Engineer: A glutamate on one strand of our target, a cytoplasmic protein from Enterococcus, meets both CDR1 and CDR2 of the starting nanobody.

The target is: MSIQECQQVIVSVEGKGDTKQHAFASALGDIQKKMMQESEVILRIEPVEVEVVKAVEKTYKERFLFFFFPRKRTSFHVVLEVTVNVTTLQANDVVFTQERTSDPDGVPIPVISKKIRT

The starting binder is: QVQLQESGGGLVQPGGSLRLSCAASGFDFEDYMMYWVRQAPEKGLEWVSTISSYRGKTYYKDSVKGRFTVSRDNAKNTLYLQMNSLKPEDAAQYYCAKNFVMINNRPVFDFSRGQGTQVTVSS

The two are predicted to dock like this:
Amino acid sequence: MSIQECQQVIVSVEGKGDTKQHAFASALGDIQKKMMQESEVILRIEPVEVEVVKAVEKTYKERFLFFFFPRKRTSFHVVLEVTVNVTTLQANDVVFTQERTSDPDGVPIPVISKKIRT
Amino acid sequence: QVQLQESGGGLVQPGGSLRLSCAASGFDFEDYMMYWVRQAPEKGLEWVSTISSYRGKTYYKDSVKGRFTVSRDNAKNTLYLQMNSLKPEDAAQYYCAKNFVMINNRPVFDFSRGQGTQVTVSS
Repeated sequence: MSIQECQQVIVSVEGKGDTKQHAFASALGDIQKKMMQESEVILRIEPVEVEVVKAVEKTYKERFLFFFFPRKRTSFHVVLEVTVNVTTLQANDVVFTQERTSDPDGVPIPVISKKIRT
Repeated sequence: QVQLQESGGGLVQPGGSLRLSCAASGFDFEDYMMYWVRQAPEKGLEWVSTISSYRGKTYYKDSVKGRFTVSRDNAKNTLYLQMNSLKPEDAAQYYCAKNFVMINNRPVFDFSRGQGTQVTVSS
């Protein structure tokens, strides 16, 4: 019995970093975070297409008053639209067999059955 | 903080038209895909339309293709839905949304929407 479903979605994500690679990696990692916060059982998240909506390199100077040396700092910001194949497991389609246990929470149930004779 | 405010709903006869607006603030509106979703009484959320920020691509639920047109004005941070040839089955509370994703007909977390605007279609 197959309980897997695959569907394709497009998501918007953004990322920042001190290199171009870090900015992209941050954005792609955000896909997984957003999807894994859901209650669905996700088997696989596969990015298959990336469109770059925004790619910005921010450069600014820092000054150290005592040295008076301007320092160049660079940060990268990307916004992506990513097409993703998502494979989920349909856990609600699985029939669970019922089993009773004397110790569902680590506390023995027999205490209650021993008390009732009064 | 993301703020979305829908307007433009109302009562219309079958075959009529309405134009919905969504004012957006609290994020860089032009950078994000934006969504129209709707909810009829006692039903779940239903995706209606999407407009991409990348090249302005538009996407529509099959039942509204050719009747509805989504657009955006990035200068005004406003999303629009032009609804023509309205049918009784289009009656719903309409929401605009950011980060709306449907997995197995269920919305995924981390989306934001407004309070919605009511569209009523009566003969």

Analyst: The structures and binding outcomes are all computed, and none has been checked by experiment. Numbering is sequential along each chain, with no antibody scheme.

Engineer: Where does the candidate with Y32F and D110N land relative to the start?

Analyst: Above it in the predictions, so both swaps carry forward. In CDR1, Tyr32 hydrogen-bonds to target Glu14, whereas Phe32 lies against Glu14 and Val79. CDR3 position 110 only grazes the target either way. Better ring packing or less negative charge near target Glu38 could be responsible.

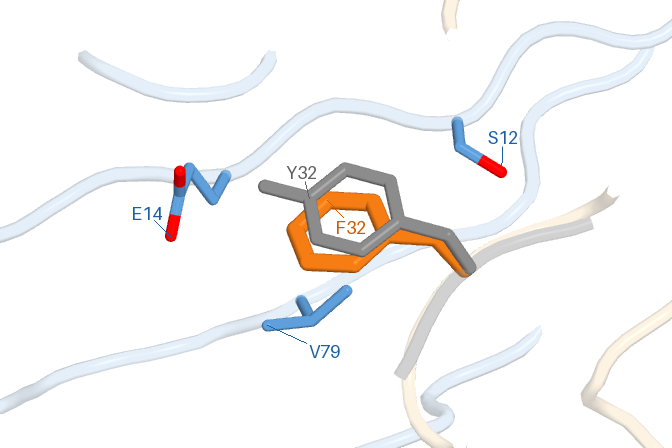
Y32F beside target Ser12, Glu14 and Val79, with the old side chain gray, the new one orange and target residues blue. Dashes in these pictures mark polar contacts in a single prediction; only those that persist from model to model count as bonds in the text.

Engineer: Are I103Y and P107L bad news for binding?

Analyst: Yes, predicted binding falls. In CDR3, Ile103 rests on target Gln7 and Val86, while the bulkier tyrosine reaches Glu5, Cys6 and Thr88. Leu107 loses proline's faint touch on target Glu38. Binder Asn104 also loses its hydrogen bond to target Thr88, suggesting a displaced loop.

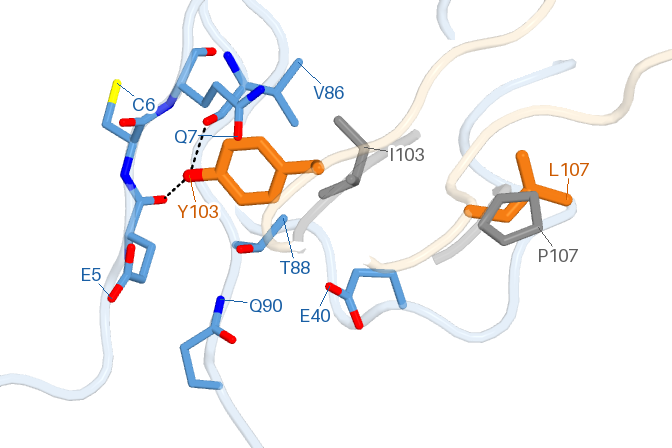
I103Y and P107L with target Glu5, Cys6, Gln7, Val86 and Thr88.

Engineer: After F32Y and M33P, does the binder attach better?

Analyst: No, it is predicted to attach far less well, with no reliable placement. Beforehand, binder Met33 contacts target Ile10 and Glu81 and makes a backbone hydrogen bond to Ser12. Proline lacks an amide hydrogen and may disrupt that pairing, though Phe32 is replaced too.

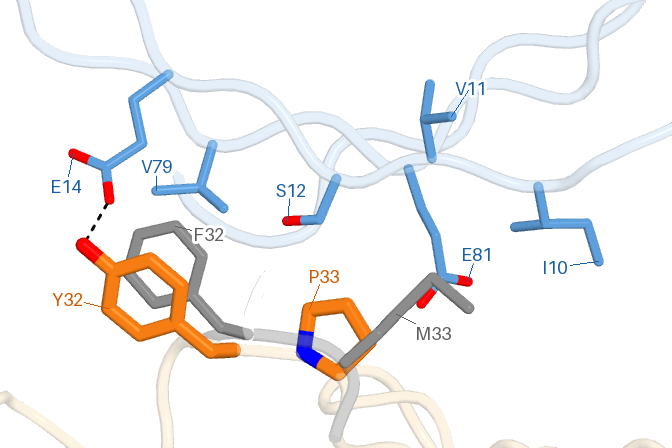
M33P and F32Y with target Ile10, Ser12, Glu14 and Glu81.

Engineer: Does S53A make the binder stick better?

Analyst: Yes, modelled binding improves, and Ala53 stays. In CDR2, serine and alanine both touch target Val53 and bond through the backbone to Glu81. These contacts don't explain the gain, although a methyl may suit the neighbouring valine better than a hydroxyl does.

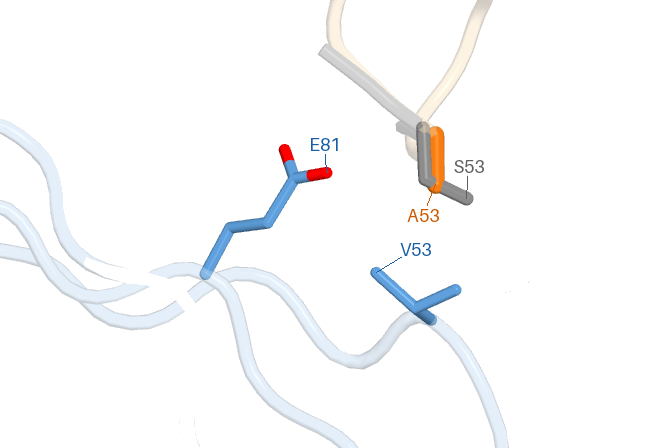
S53A beside target Val53 and Glu81.

Engineer: Would S52N count as affinity-maturing?

Analyst: No, predicted affinity stays flat, so Ser52 remains. This CDR2 serine scarcely reaches target Glu81, while asparagine presses against it and adds a hydrogen bond. That may only repay the cost of shedding water.

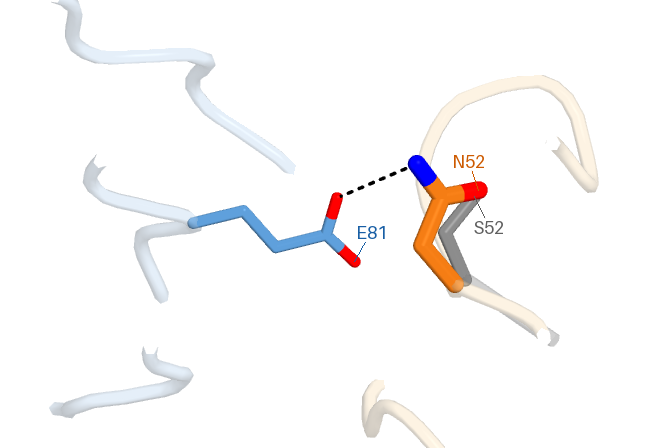
S52N beside target Glu81.

Engineer: Is V101I with N104P harmful or helpful?

Analyst: Harmful, the predictions suggest. Binder position 101 shifts from target Val9 and Val11 to Val11, Lys34 and Met35. Binder Asn104 hydrogen-bonds to target Gln7, Glu40 and Thr88, whereas proline merely leans on Gln7. Losing that network is a plausible cause, but neither swap is isolated.

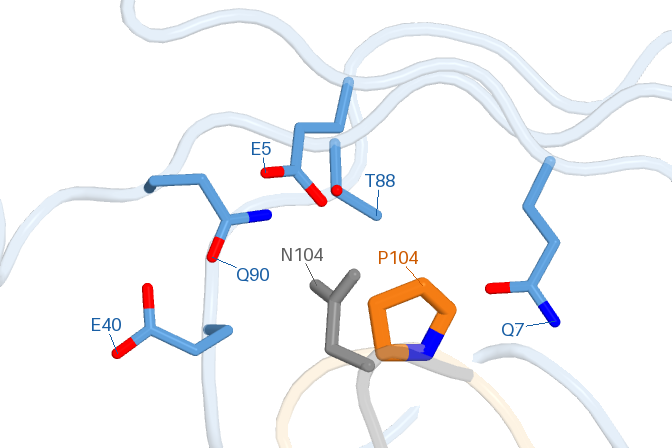
N104P with target Gln7, Glu40 and Thr88.

Engineer: Where does Y54H with I103A land relative to the best design so far?

Analyst: On par in predicted binding, and neither is kept. In CDR2, His54 preserves tyrosine's hydrogen bonds to target Glu51 and Glu81. Binder Ala103 retains target Val86 but gives up Gln7 and Val9. Binder Met33 gains a backbone bond to target Ser12, which may compensate.

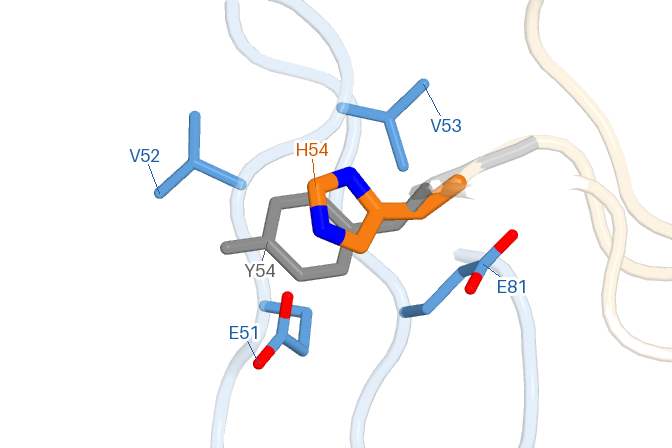
Y54H with target Glu51, Val53 and Glu81.

Engineer: Is M33A bad news for binding?

Analyst: Yes, it is predicted to be. Binder Met33 lies across target Ile10, Ser12 and Glu81, while alanine offers just a backbone bond to Ser12. Neighbouring Phe32 also loses target Val79. The long side chain seems to supply packing that new hydrogen bonds elsewhere cannot replace.

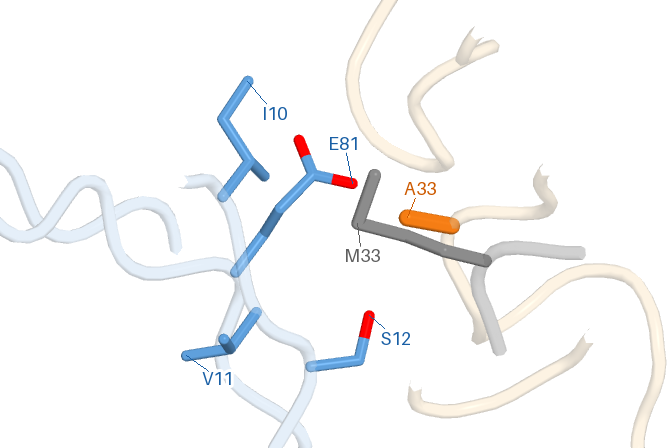
M33A with target Ile10, Ser12 and Glu81.

Engineer: Does the binder attach better after F32N and V101L?

Analyst: No, it is expected to attach less well. Binder Asn32 loses the ring's hold on target Glu14 and Val79, and adjacent binder Asp31 loses packing too. Leu101 keeps target Val9 and Val11 and adds Met35, so the CDR1 losses look the likelier cause.

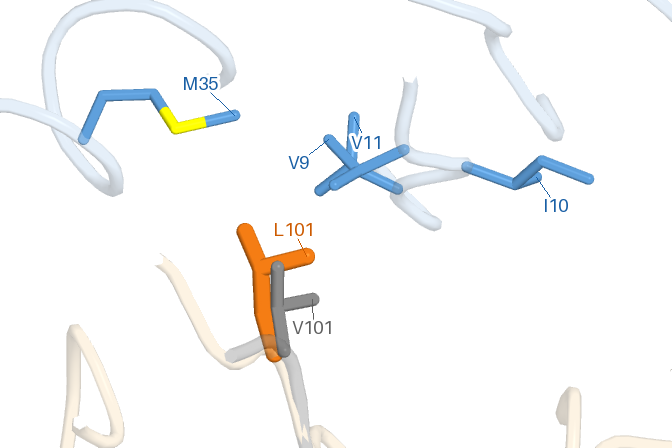
V101L with target Val9, Val11 and Met35.

Engineer: Do M33E and A53V make it stick better?

Analyst: No, computed binding is far worse, and no dependable pose emerges. Replacing binder Met33 with glutamate could put like charges together at target Glu81, while valine may crowd the spot where alanine meets target Val53. Both explanations are inferences.

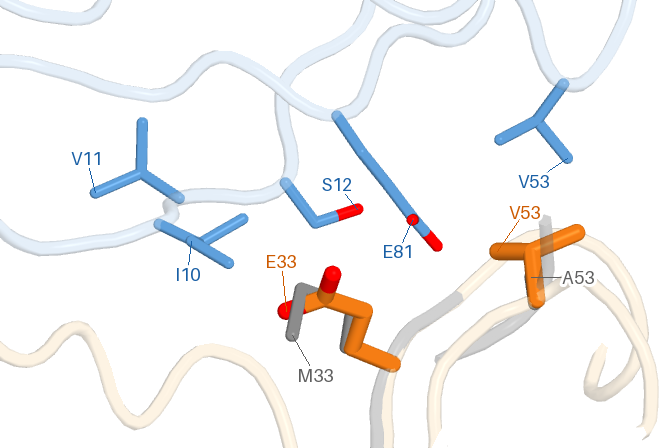
M33E and A53V laid onto the earlier design's pose, with target Ile10, Val53 and Glu81.

Engineer: Would N99D with F109G mature affinity?

Analyst: Yes, predicted affinity rises, and both carry forward. In CDR3, Asn99 only brushes target Ser12 and Lys34, but aspartate forms a salt bridge with that helix lysine. Gly109 surrenders phenylalanine's packing on target Val11, Lys34 and Met35, and binder Val101 loses its packing as well.

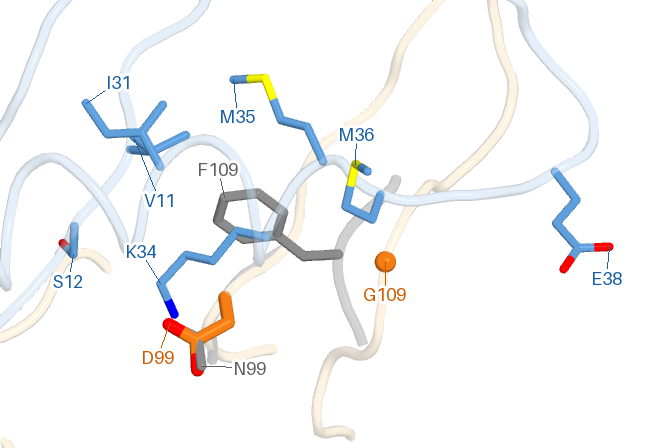
F109G and N99D with target Val11, Ser12, Lys34 and Met35.

Engineer: Is the reversal, G109F, harmful or helpful?

Analyst: Neither, by prediction, so Gly109 stays. Where glycine skims the surface, the ring settles against target Val11, Ile31, Lys34 and Met35. Perhaps offsetting that, binder Met102 loses its backbone bond to target Gln7, and binder Lys98 approaches the like-charged target Lys34. The tie points to N99D as the source of the preceding gain.

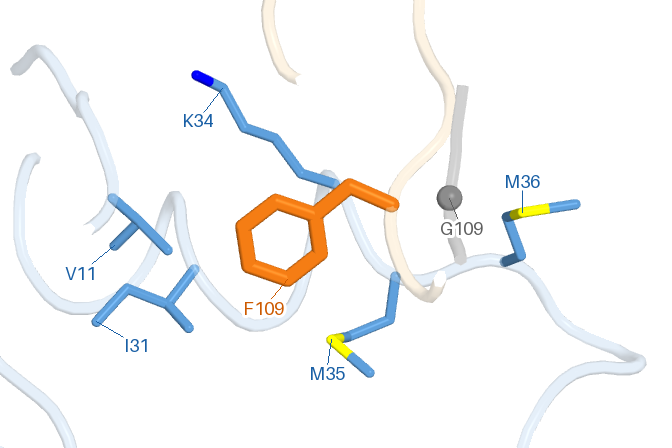
G109F with target Val11, Ile31, Lys34 and Met35.

Engineer: Where does the candidate with F32Y and Y54S land against the best design so far?

Analyst: Below it, as modelled. Binder Tyr32 trades packing on target Glu14 and Val79 for a hydrogen bond to Glu14. Binder Ser54 keeps the hydrogen bonds to target Glu51 and Glu81 but has no ring to lay against Glu51. Lost packing at either position could explain the drop.

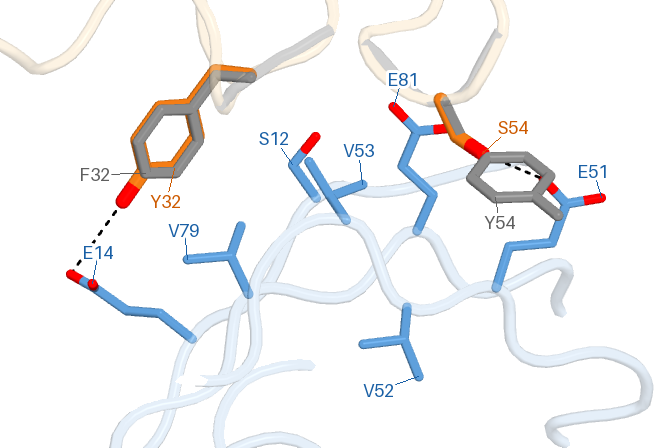
Y54S and F32Y with target Glu14, Glu51, Val79 and Glu81.

Engineer: Are M33R and Y54H bad news?

Analyst: Yes, expected binding weakens. Binder Arg33 gains a salt bridge to target Glu81 but loses methionine's Val11 contact and backbone bond to Ser12. Binder His54 loses tyrosine's grip on target Glu51 and Glu81. Histidine keeps those contacts when Met33 is present, so arginine may be unsettling their shared site.

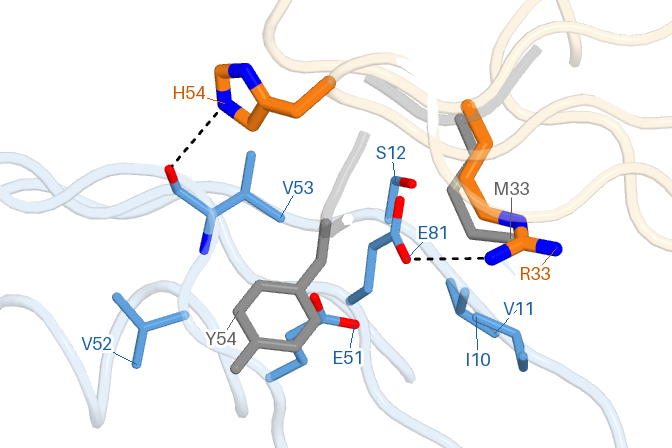
M33R and Y54H with target Val11, Ser12, Glu51 and Glu81.

Engineer: After D28S and I103R, does it attach better?

Analyst: No, predicted attachment is weaker. In CDR1, Ser28 forfeits aspartate's salt bridge to target Lys54. Binder Arg103 keeps isoleucine's contacts with target Gln7 and Val86 and pairs with Glu40, but binder Asn104 loses its bond to target Thr88. The new charge pair apparently cannot cover the losses.

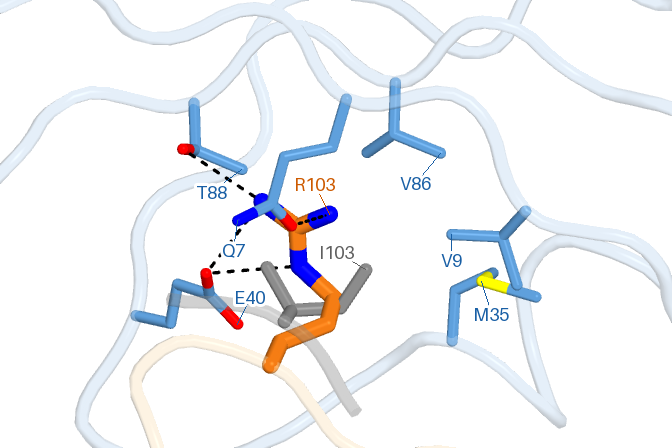
I103R with target Gln7, Glu40, Val86 and Thr88.

Engineer: Which candidate is best overall?

Analyst: The one carrying Y32F, S53A, N99D, F109G and D110N. Its predicted binding is far better than the start's, with moderate confidence in the interface.

Its sequence is: QVQLQESGGGLVQPGGSLRLSCAASGFDFEDFMMYWVRQAPEKGLEWVSTISAYRGKTYYKDSVKGRFTVSRDNAKNTLYLQMNSLKPEDAAQYYCAKDFVMINNRPVGNFSRGQGTQVTVSS

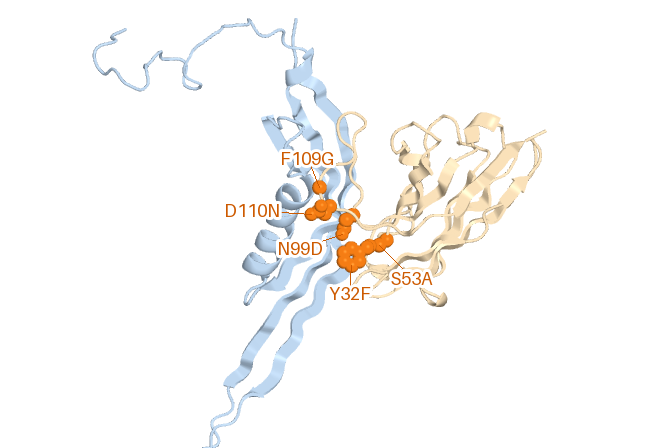
The whole final complex, with the target pale blue, the binder pale orange and side chains that differ from the start as orange spheres.

Engineer: What does this target want from a binder?

Analyst: The predictions favor close packing along its strands: binder Phe32 on target Glu14 and Val79, Met33 across target Ile10, Val11 and Glu81, a small Ala53 against target Val53, and a hydrogen-bonding ring at position 54 beside target Glu51. They also favor acids facing its lysines, with binder Asp28 and Asp31 at target Lys54 and binder Asp99 at target Lys34. Further along CDR3, Met102 and Asn104 hold target Gln7 through backbone bonds, and Asn104 also bonds to target Glu40 and Thr88. Binder position 109 accepts glycine or phenylalanine.

They argue against shortening binder Met33. Less certainly, because those swaps come in pairs, they disfavor charge at 33, proline at 33 or 104, more polar residues at 32, and bulky ones at 53 or 103.